Side-chain chemistry at a nanobody interface with a UPF0235 protein

The site on ADN00_00080, a UPF0235 protein from Chloroflexota, poses a problem of mixed chemistry. Its strands present aliphatic side chains among polar ones, and its loops carry several charges. A binder must bury nonpolar surface while compensating the polar groups that it deprives of water. All structures and outcomes described here are computed predictions, plausible but untested by measurement.

Target sequence: MKSNSPKFKDGKTGVALTVRVTPRSKKNEIVEILDDGTLKIRLTAPPLEGRANKVLIQFLAEVLSVSESRIDIVAGETGRNKLVTIEDMDAKDLQARISLALGVKKD

Starting nanobody (VHH): QVQLVESGGGLVQVGGSLRLSCVVSGSVGNMLLMGWYRQAPGKRREMVADIFGSGDTDYAGSVKGRFTISRDNAKKTSYLQMNNVKPEDTGVYYCRLVANGDYWGQGTQVTVSS

Modelled complex:
């Protein structure tokens, strides 16, 4: 069993992922997961600075069942590609939570 | 054991060009983002350019059209091509890698002289 607990802000452990956002959508949803692990996400929020980021954090907290306080956007704040970190989570746990979120829509 | 080593800094005249390189060593896993940041004396460190694993890029407004970030994943290297440099580009340039952690180089000085 391998440790995937990378160190981020202030030496805290967590996991990083990339997200590609499409704003002004009909609902918040994960559209697909790319081969590199990037989540393609639609958000209802307009592409206003800060608004889309707040909605993204809220959506991820809900879908992944984690507190909003554990989620940070650490790069790409003004762009469609964003780098997100989640505190106190490893890559396997993240992958399992994403799979569960998508499994609600699968058979 | 992960190291980021910048090179290519130095003196450059206004309007000139300079190319910075950052080589990553050590086991890092998937390199989600490589970036360049800079800090002038008495100022906060600021983002200059980011390049994602997809190849998509973001730039600070002050450098758009003048600087180009690129990466060579096989060499675990990012590059910052700085063209038409201005005095306000003077500062210490740090490379950044986000992968299995958030890593920073020690920085390389760029000084733009008139």
């Amino acid at each position: 069993m391998k440790s995937n607990s990378p160190k981020f802000k202030d030496g805290k452990t967590g996991v990083a992922l990339t997200v590609r956002v499409t704003p002004r959508s009909k609902k918040n949803e994960i559209v697909e997961i790319l081969d590199d692990g990037t989540l393609k996400i639609r958000l209802t929020a307009p592409p206003l600075e800060g608004r889309a980021n707040k909605v993204l954090i809220q959506f991820l907290a809900e879908v992944l069942s984690v507190s909003e306080s554990r989620i940070d956007i650490v790069a790409g704040e003004t762009g469609r590609n964003k780098l997100v970190t989640i505190e106190d989570m490893d890559a396997k746990d993240l992958q399992a939570r994403i799979s569960l979120a998508l499994g609600v829509k699968k058979d | 054991q992960v190291q980021l080593v910048e090179s290519g800094g130095g003196l450059v005249q206004v309007g000139g060009s300079l190319r910075l390189s950052c080589v990553v060593s050590g086991s890092v896993g998937n390199m989600l983002l490589m970036g360049w940041y800079r800090q002038a004396p008495g100022k906060r460190r600021e983002m200059v350019a980011d390049i994602f694993g997809s190849g998509d890029t973001d730039y600070a407004g002050s450098v758009k059209g003048r600087f180009t970030i690129s990466r060579d994943n096989a060499k675990k290297t990012s590059y910052l091509q700085m063209n038409n440099v201005k005095p306000e580009d003077t500062g210490v340039y740090y490379c950044r890698l986000v992968a299995n952690g958030d890593y920073w180089g020690q920085g390389t000085q760029v000084t733009v002289s008139s």

Residues are numbered sequentially along each chain, not by an antibody convention. Each design derives from the current lead, initially the starting nanobody, and is compared with it.

1. With p.Phe52Leu, p.Arg96Tyr and p.Gly101Ile in place, the binder is predicted to fall far short of the current lead. In the lead, Phe52 of CDR2 rests against target Thr18, Asn81 and Lys82, while Arg96 of CDR3 hydrogen-bonds to the backbone of target Val74. The variant has no reliable pose, so the responsible mutation cannot be identified.

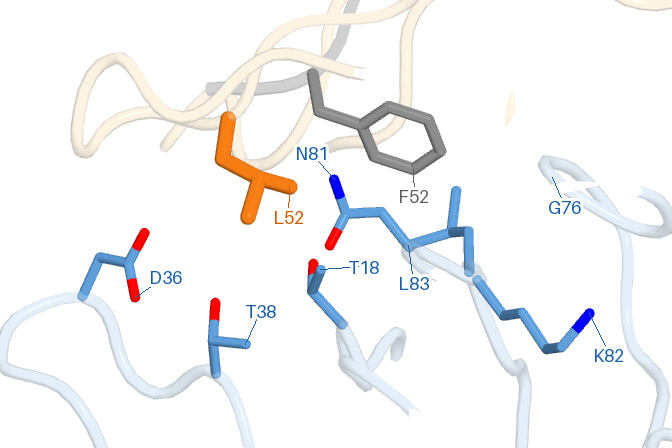
The p.Phe52Leu mutation near target Thr18 and Asn81, with the old side chain gray, the new one orange and target residues blue. Dashes in these pictures mark polar contacts in a single prediction; the discussion ignores those that don't recur across predictions.

2. The p.Asn100Ser, p.Asp102Glu variant is set against the current lead, and its predicted binding is greatly inferior. In CDR3, Asn100 lies against target Pro6, which the shorter serine only grazes. Glu102 preserves aspartate's contacts with target Lys7 and Phe8, while binder Phe52 trades target Thr18 for Leu83. These modest changes hardly explain so large a loss.

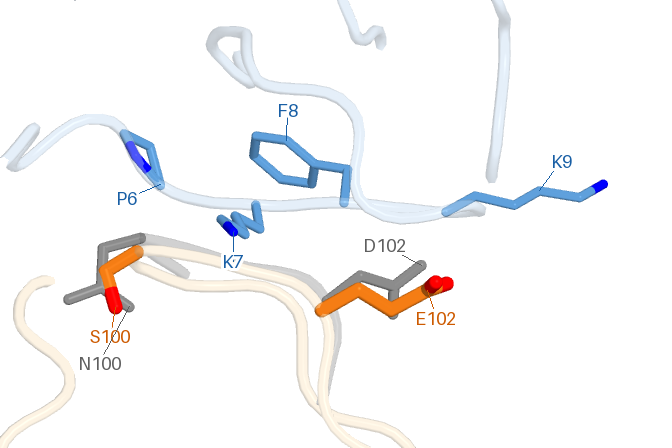
The p.Asn100Ser and p.Asp102Glu mutations beside target Pro6, Lys7 and Phe8.

3. Combining p.Asn100Trp with p.Gly101Phe is expected to be highly detrimental to binding. In the lead, Asn100 touches target Pro6, and Gly101 skims the target from Pro6 to Phe8. Adjacent aromatic rings may be hard to accommodate here, but no dependable pose emerges to show this.

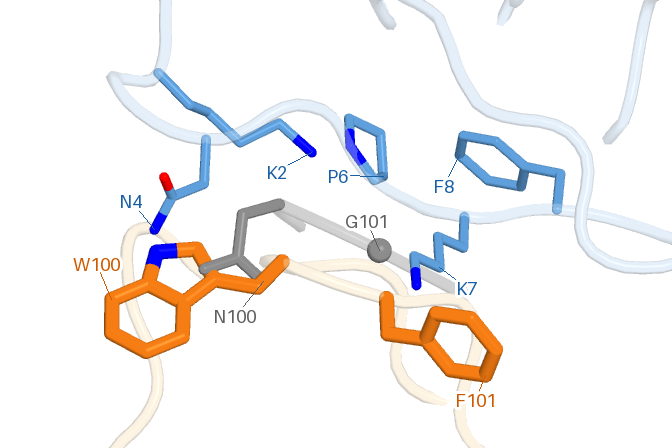
The p.Asn100Trp and p.Gly101Phe mutations near target Pro6 and Phe8.

4. The p.Leu33Tyr, p.Phe52Leu, p.Arg96Thr variant is dropped, with far worse predicted binding. Leu33 of CDR1 ordinarily meets target Leu83, so this design alters an aliphatic contact along with the packing at target Thr18 and the hydrogen bond to target Val74. The new side chains cannot be placed with confidence.

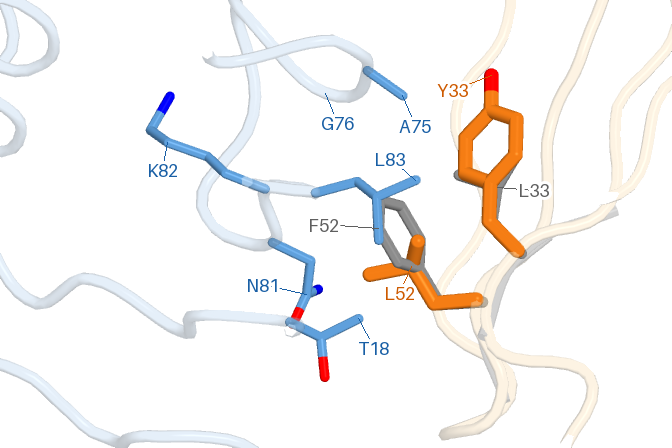
The p.Leu33Tyr and p.Phe52Leu mutations, overlaid on the earlier pose, near target Thr18 and Leu83.

5. With p.Asp50Met, p.Asn100Val and p.Gly101Trp in place, the binder is predicted to underperform the current lead severely. Asp50 originally only brushes target Ala75 and Gly76, and the variant's binding mode is unresolved. As in designs 2 and 3, the binder loses Asn100, suggesting that its fit against target Pro6 matters, although no design isolates it.

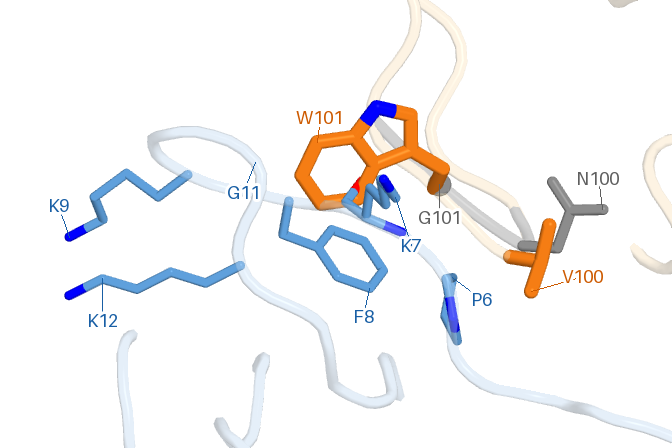
The p.Asn100Val and p.Gly101Trp mutations, overlaid on the earlier pose, near target Pro6 and Phe8.

6. The p.Leu32Arg, p.Asp56Glu, p.Asn100Gln variant is compared with the current lead, and its computed binding is far inferior. Leu32 had covered target Ala16 and Leu83, while Asp56 formed a salt bridge with target Arg20. Putting arginine's charge on that nonpolar patch is plausibly costly, though there is no trustworthy pose to inspect.

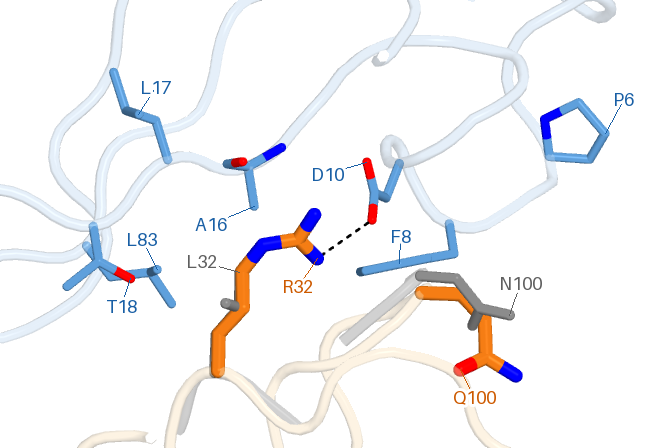
The p.Leu32Arg and p.Asn100Gln mutations with target Pro6, Ala16 and Leu83.

7. Together, p.Phe52Leu, p.Val98Trp and p.Gly101Met are predicted to benefit binding, and this design becomes the current lead. Whereas Val98 reaches only target Leu83, the broad indole of Trp98 also covers target Ala16, Val74 and Thr85. Leu52 retains target Thr18 and Asn81, and Met101 finds no lasting partner. The pose shifts: binder Asp56 loses its salt bridge, Asp50 replaces its side-chain hydrogen bond to target Asn81, and binder Asn30 and Leu32 engage target Asn4. Greater nonpolar burial by tryptophan is a reasonable explanation, but the mutations are not tested separately.

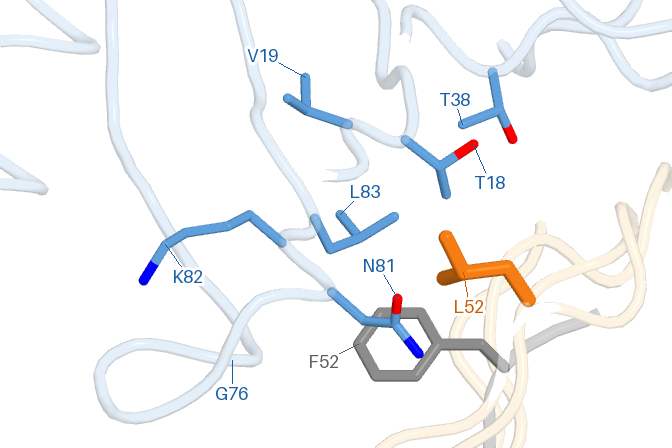
The p.Phe52Leu mutation among target Thr18, Asn81 and Leu83.

8. The p.Asp50Gly, p.Leu52Tyr, p.Ala99Ser variant is discarded, as it is predicted to bind much more weakly. Glycine cannot supply Asp50's side-chain hydrogen bond to target Asn81, and tyrosine adds bulk beside that same residue. Either could matter, but the modelled complex is too uncertain to tell.

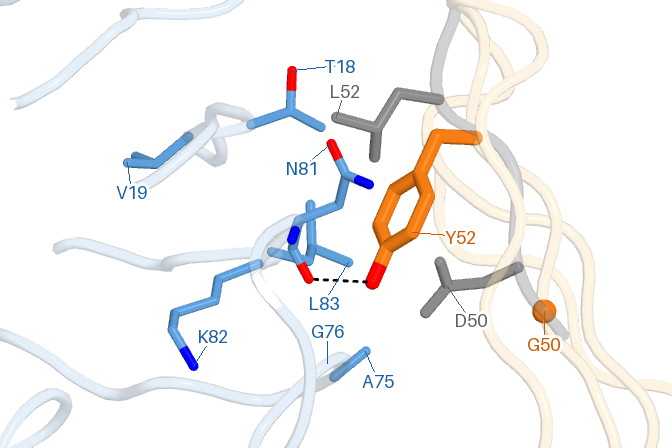
The p.Asp50Gly and p.Leu52Tyr mutations near target Thr18, Gly76 and Asn81.

9. With p.Gly29Gln and p.Gly53Arg in place, predicted binding falls far below that of the current lead. Gly53's backbone hydrogen bond to target Asp36 gives way to arginine packing, with no salt bridge despite the opposite charges. Gln29 makes no stable contact, binder Asn30 and Leu32 release target Asn4, and binder Ser54 leaves target Leu34. The glycines may permit loop shapes that support these interactions.

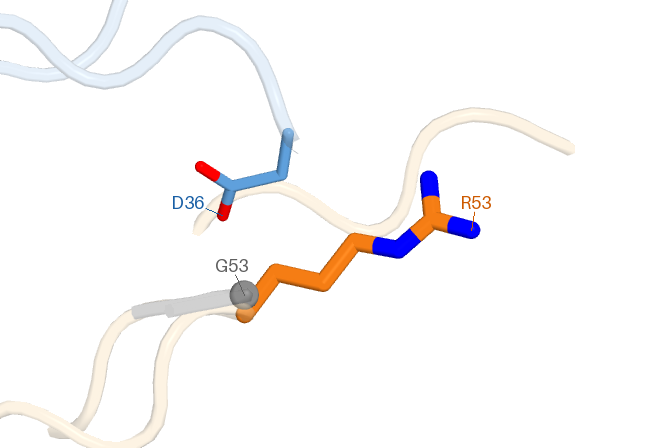
The p.Gly53Arg mutation beside target Asp36.

10. The p.Leu52Trp, p.Trp98Phe variant is set against the current lead, and its modelled binding is inferior. Trp52 touches more of the target than leucine does, and Phe98 keeps the indole's partners while adding target Phe8. However, the pose moves, restoring Asp56's salt bridge but sacrificing CDR1 contacts with target Asn4 and Asp50's bond to target Asn81. Wider packing apparently fails to repay this rearrangement.

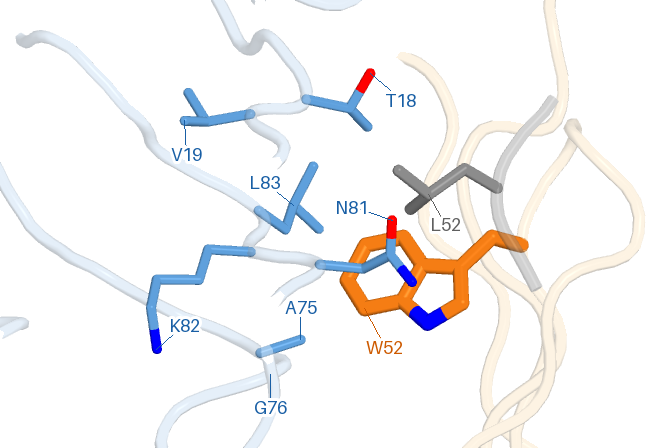
The p.Leu52Trp mutation among target Thr18, Ala75, Asn81 and Leu83.

11. Pairing p.Gly53Arg with p.Trp98Val is expected to be strongly detrimental to binding. The design replaces both the glycine bonded to target Asp36 and the ring covering the patch around target Leu83, and it yields no credible pose. Because Arg53 also appears in design 9, the loss cannot be assigned to valine alone.

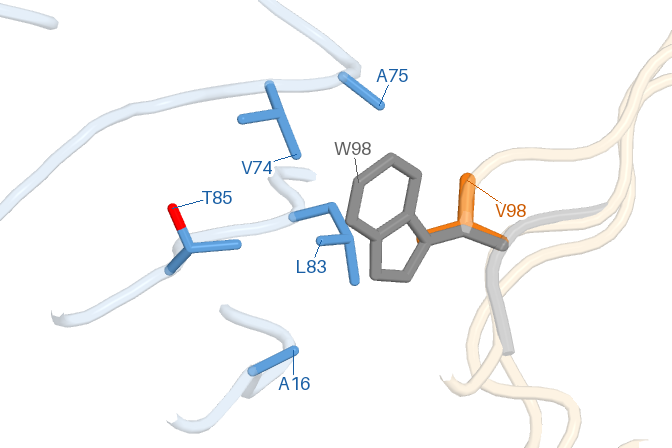
The p.Trp98Val mutation, overlaid on the earlier pose, near target Ala16, Val74 and Leu83.

12. The p.Ser54Lys, p.Ala99Thr variant is set aside, with much poorer predicted binding. In the lead, Ser54 sits against target Leu34 and bonds through its backbone to target Asp36, while Ala99's backbone bonds to target Asn4. A long lysine or branched threonine might disturb these close approaches, but their placement remains uncertain.

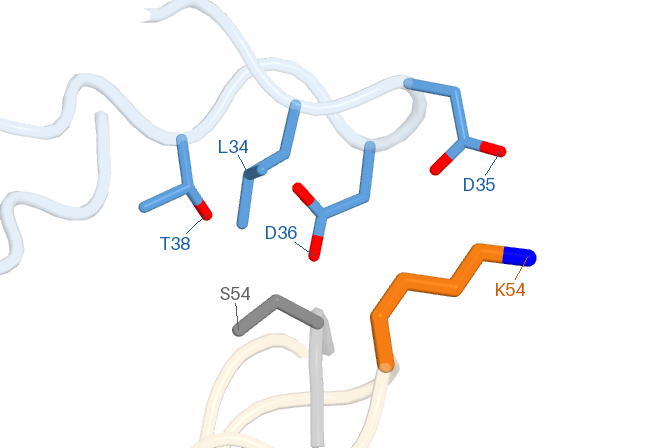
The p.Ser54Lys mutation near target Leu34 and Asp36.

13. With p.Asp56Leu and p.Thr57Arg in place, the binder is predicted to outbind the current lead, and both mutations are carried forward. Asp56, no longer salt-bridged in this pose, lies against target Arg20. Leucine keeps that contact and the backbone bond to target Asn81 while also reaching target Leu34. Arg57 preserves threonine's backbone bond to target Arg20. Exchanging an unpaired charge for nonpolar packing may outweigh the apparent costs: binder Lys64 approaches the likewise positive target Arg80, and binder Asp58 loses contact with target Asn81.

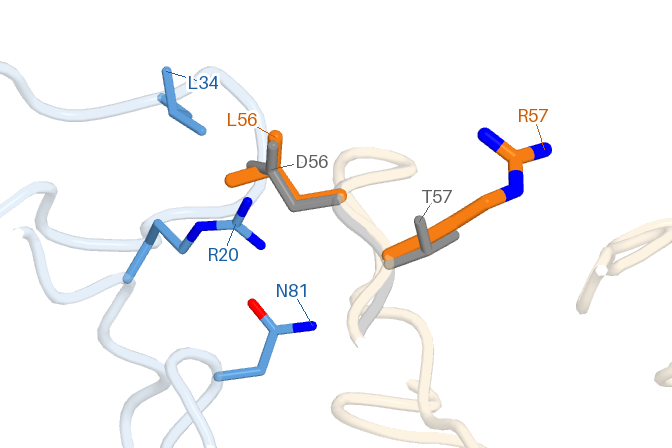
The p.Asp56Leu and p.Thr57Arg mutations with target Arg20, Leu34 and Asn81.

14. The p.Gly53Ser, p.Ser54Thr, p.Leu56Ala variant is compared with the current lead, and its predicted binding is greatly inferior. Ala56 keeps the backbone bond but loses leucine's packing against target Arg20 and Leu34. Ser53 still hydrogen-bonds to target Asp36, whereas Thr54 merely touches it. Lost packing and altered hydrogen bonding probably both contribute.

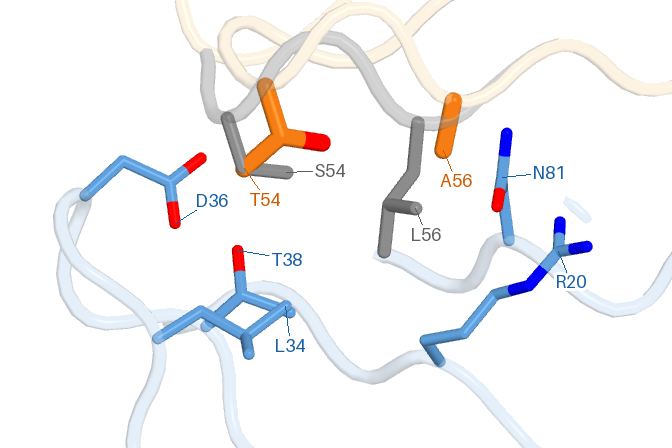
The p.Ser54Thr and p.Leu56Ala mutations near target Arg20, Leu34 and Asp36.

15. The combination of p.Asn30Gln and p.Ala99Gln is predicted to be roughly neutral for binding, and the current lead stands. Both positions bond to target Asn4 through their backbones, which may explain the tolerance. New CDR3 contacts with target Lys7 accompany the loss of Leu32's contact with target Ala16 and Gly53's bond to target Asp36.

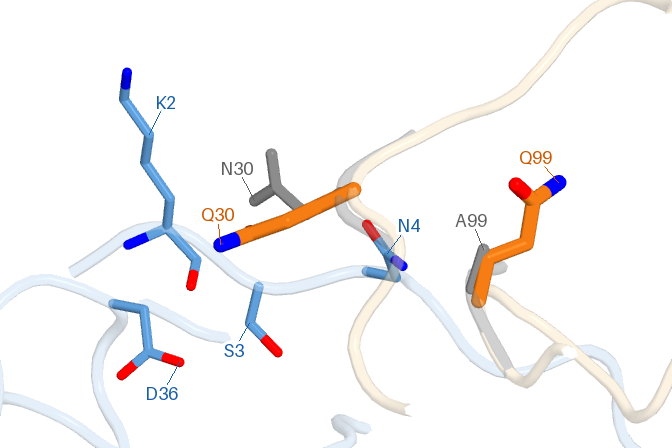
The p.Asn30Gln and p.Ala99Gln mutations around target Asn4.

16. The p.Gly29Tyr, p.Leu33Val variant is dropped, being predicted to bind less well. Tyr29 gains no consistent partner, while Val33 still meets target Leu83. Binder Asn30 trades its hydrogen bond to target Asn4 for simple contact, and binder Leu32 and Arg96 lose packing against target Asn4 and Ala75, respectively. The penalty therefore seems indirect.

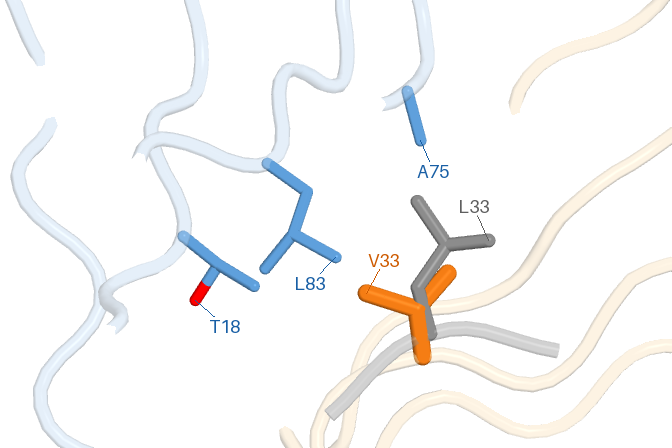
The p.Leu33Val mutation near target Thr18, Ala75 and Leu83.

17. Introducing p.Leu33Tyr with p.Asp58Trp is expected to be detrimental to binding, so neither is retained. Tyr33 keeps target Leu83 and adds Ala75. Trp58 lies against target Gly79 and Arg80 but forfeits aspartate's salt bridge and hydrogen bond to that arginine. Charge pairing seems more valuable here than added surface, even though binder Lys64 no longer sits near target Arg80.

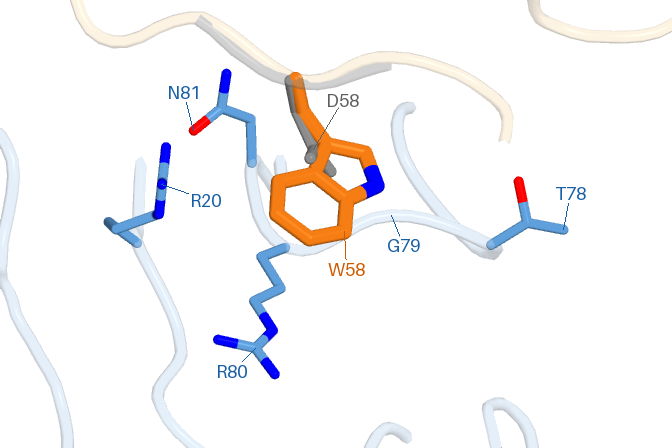
The p.Asp58Trp mutation beside target Gly79 and Arg80.

The best design overall is design 13, which carries p.Phe52Leu, p.Asp56Leu, p.Thr57Arg, p.Val98Trp and p.Gly101Met. It is predicted to bind far better than the starting nanobody, through a confidently modelled interface.

Final sequence: QVQLVESGGGLVQVGGSLRLSCVVSGSVGNMLLMGWYRQAPGKRREMVADILGSGLRDYAGSVKGRFTISRDNAKKTSYLQMNNVKPEDTGVYYCRLWANMDYWGQGTQVTVSS

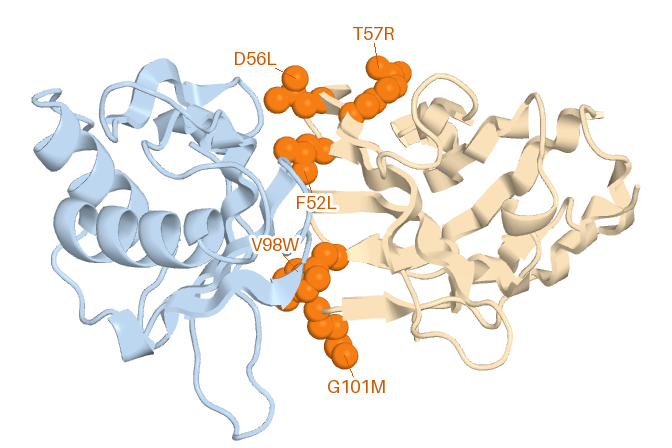
The final complex, with the target pale blue, the binder pale orange and side chains that differ from the start as orange spheres.

The predictions favor a binder that covers the target's nonpolar strand surface around Ala16, Val74 and Leu83, using leucines at binder positions 32 and 33 and tryptophan at 98. In CDR2 they favor leucine at 52, against target Thr18 and Asn81, and at 56, against target Arg20 and Leu34. Polar side chains complete the interface: binder Asp50 pairs with target Asn81, binder Asp58 with target Arg80, and binder Arg96 with the backbone of target Val74. Small residues at binder positions 53 and 54 suit backbone bonding to target Asp36, whereas positions 30 and 99 accept glutamine and still hold target Asn4.

The same predictions argue against charge at binder position 32, long basic side chains at 53 and 54, truncation at 56, removal of the acid at 58, and larger aromatic rings at 52. Because every design changes several residues, each of these preferences remains an inference from combined mutations.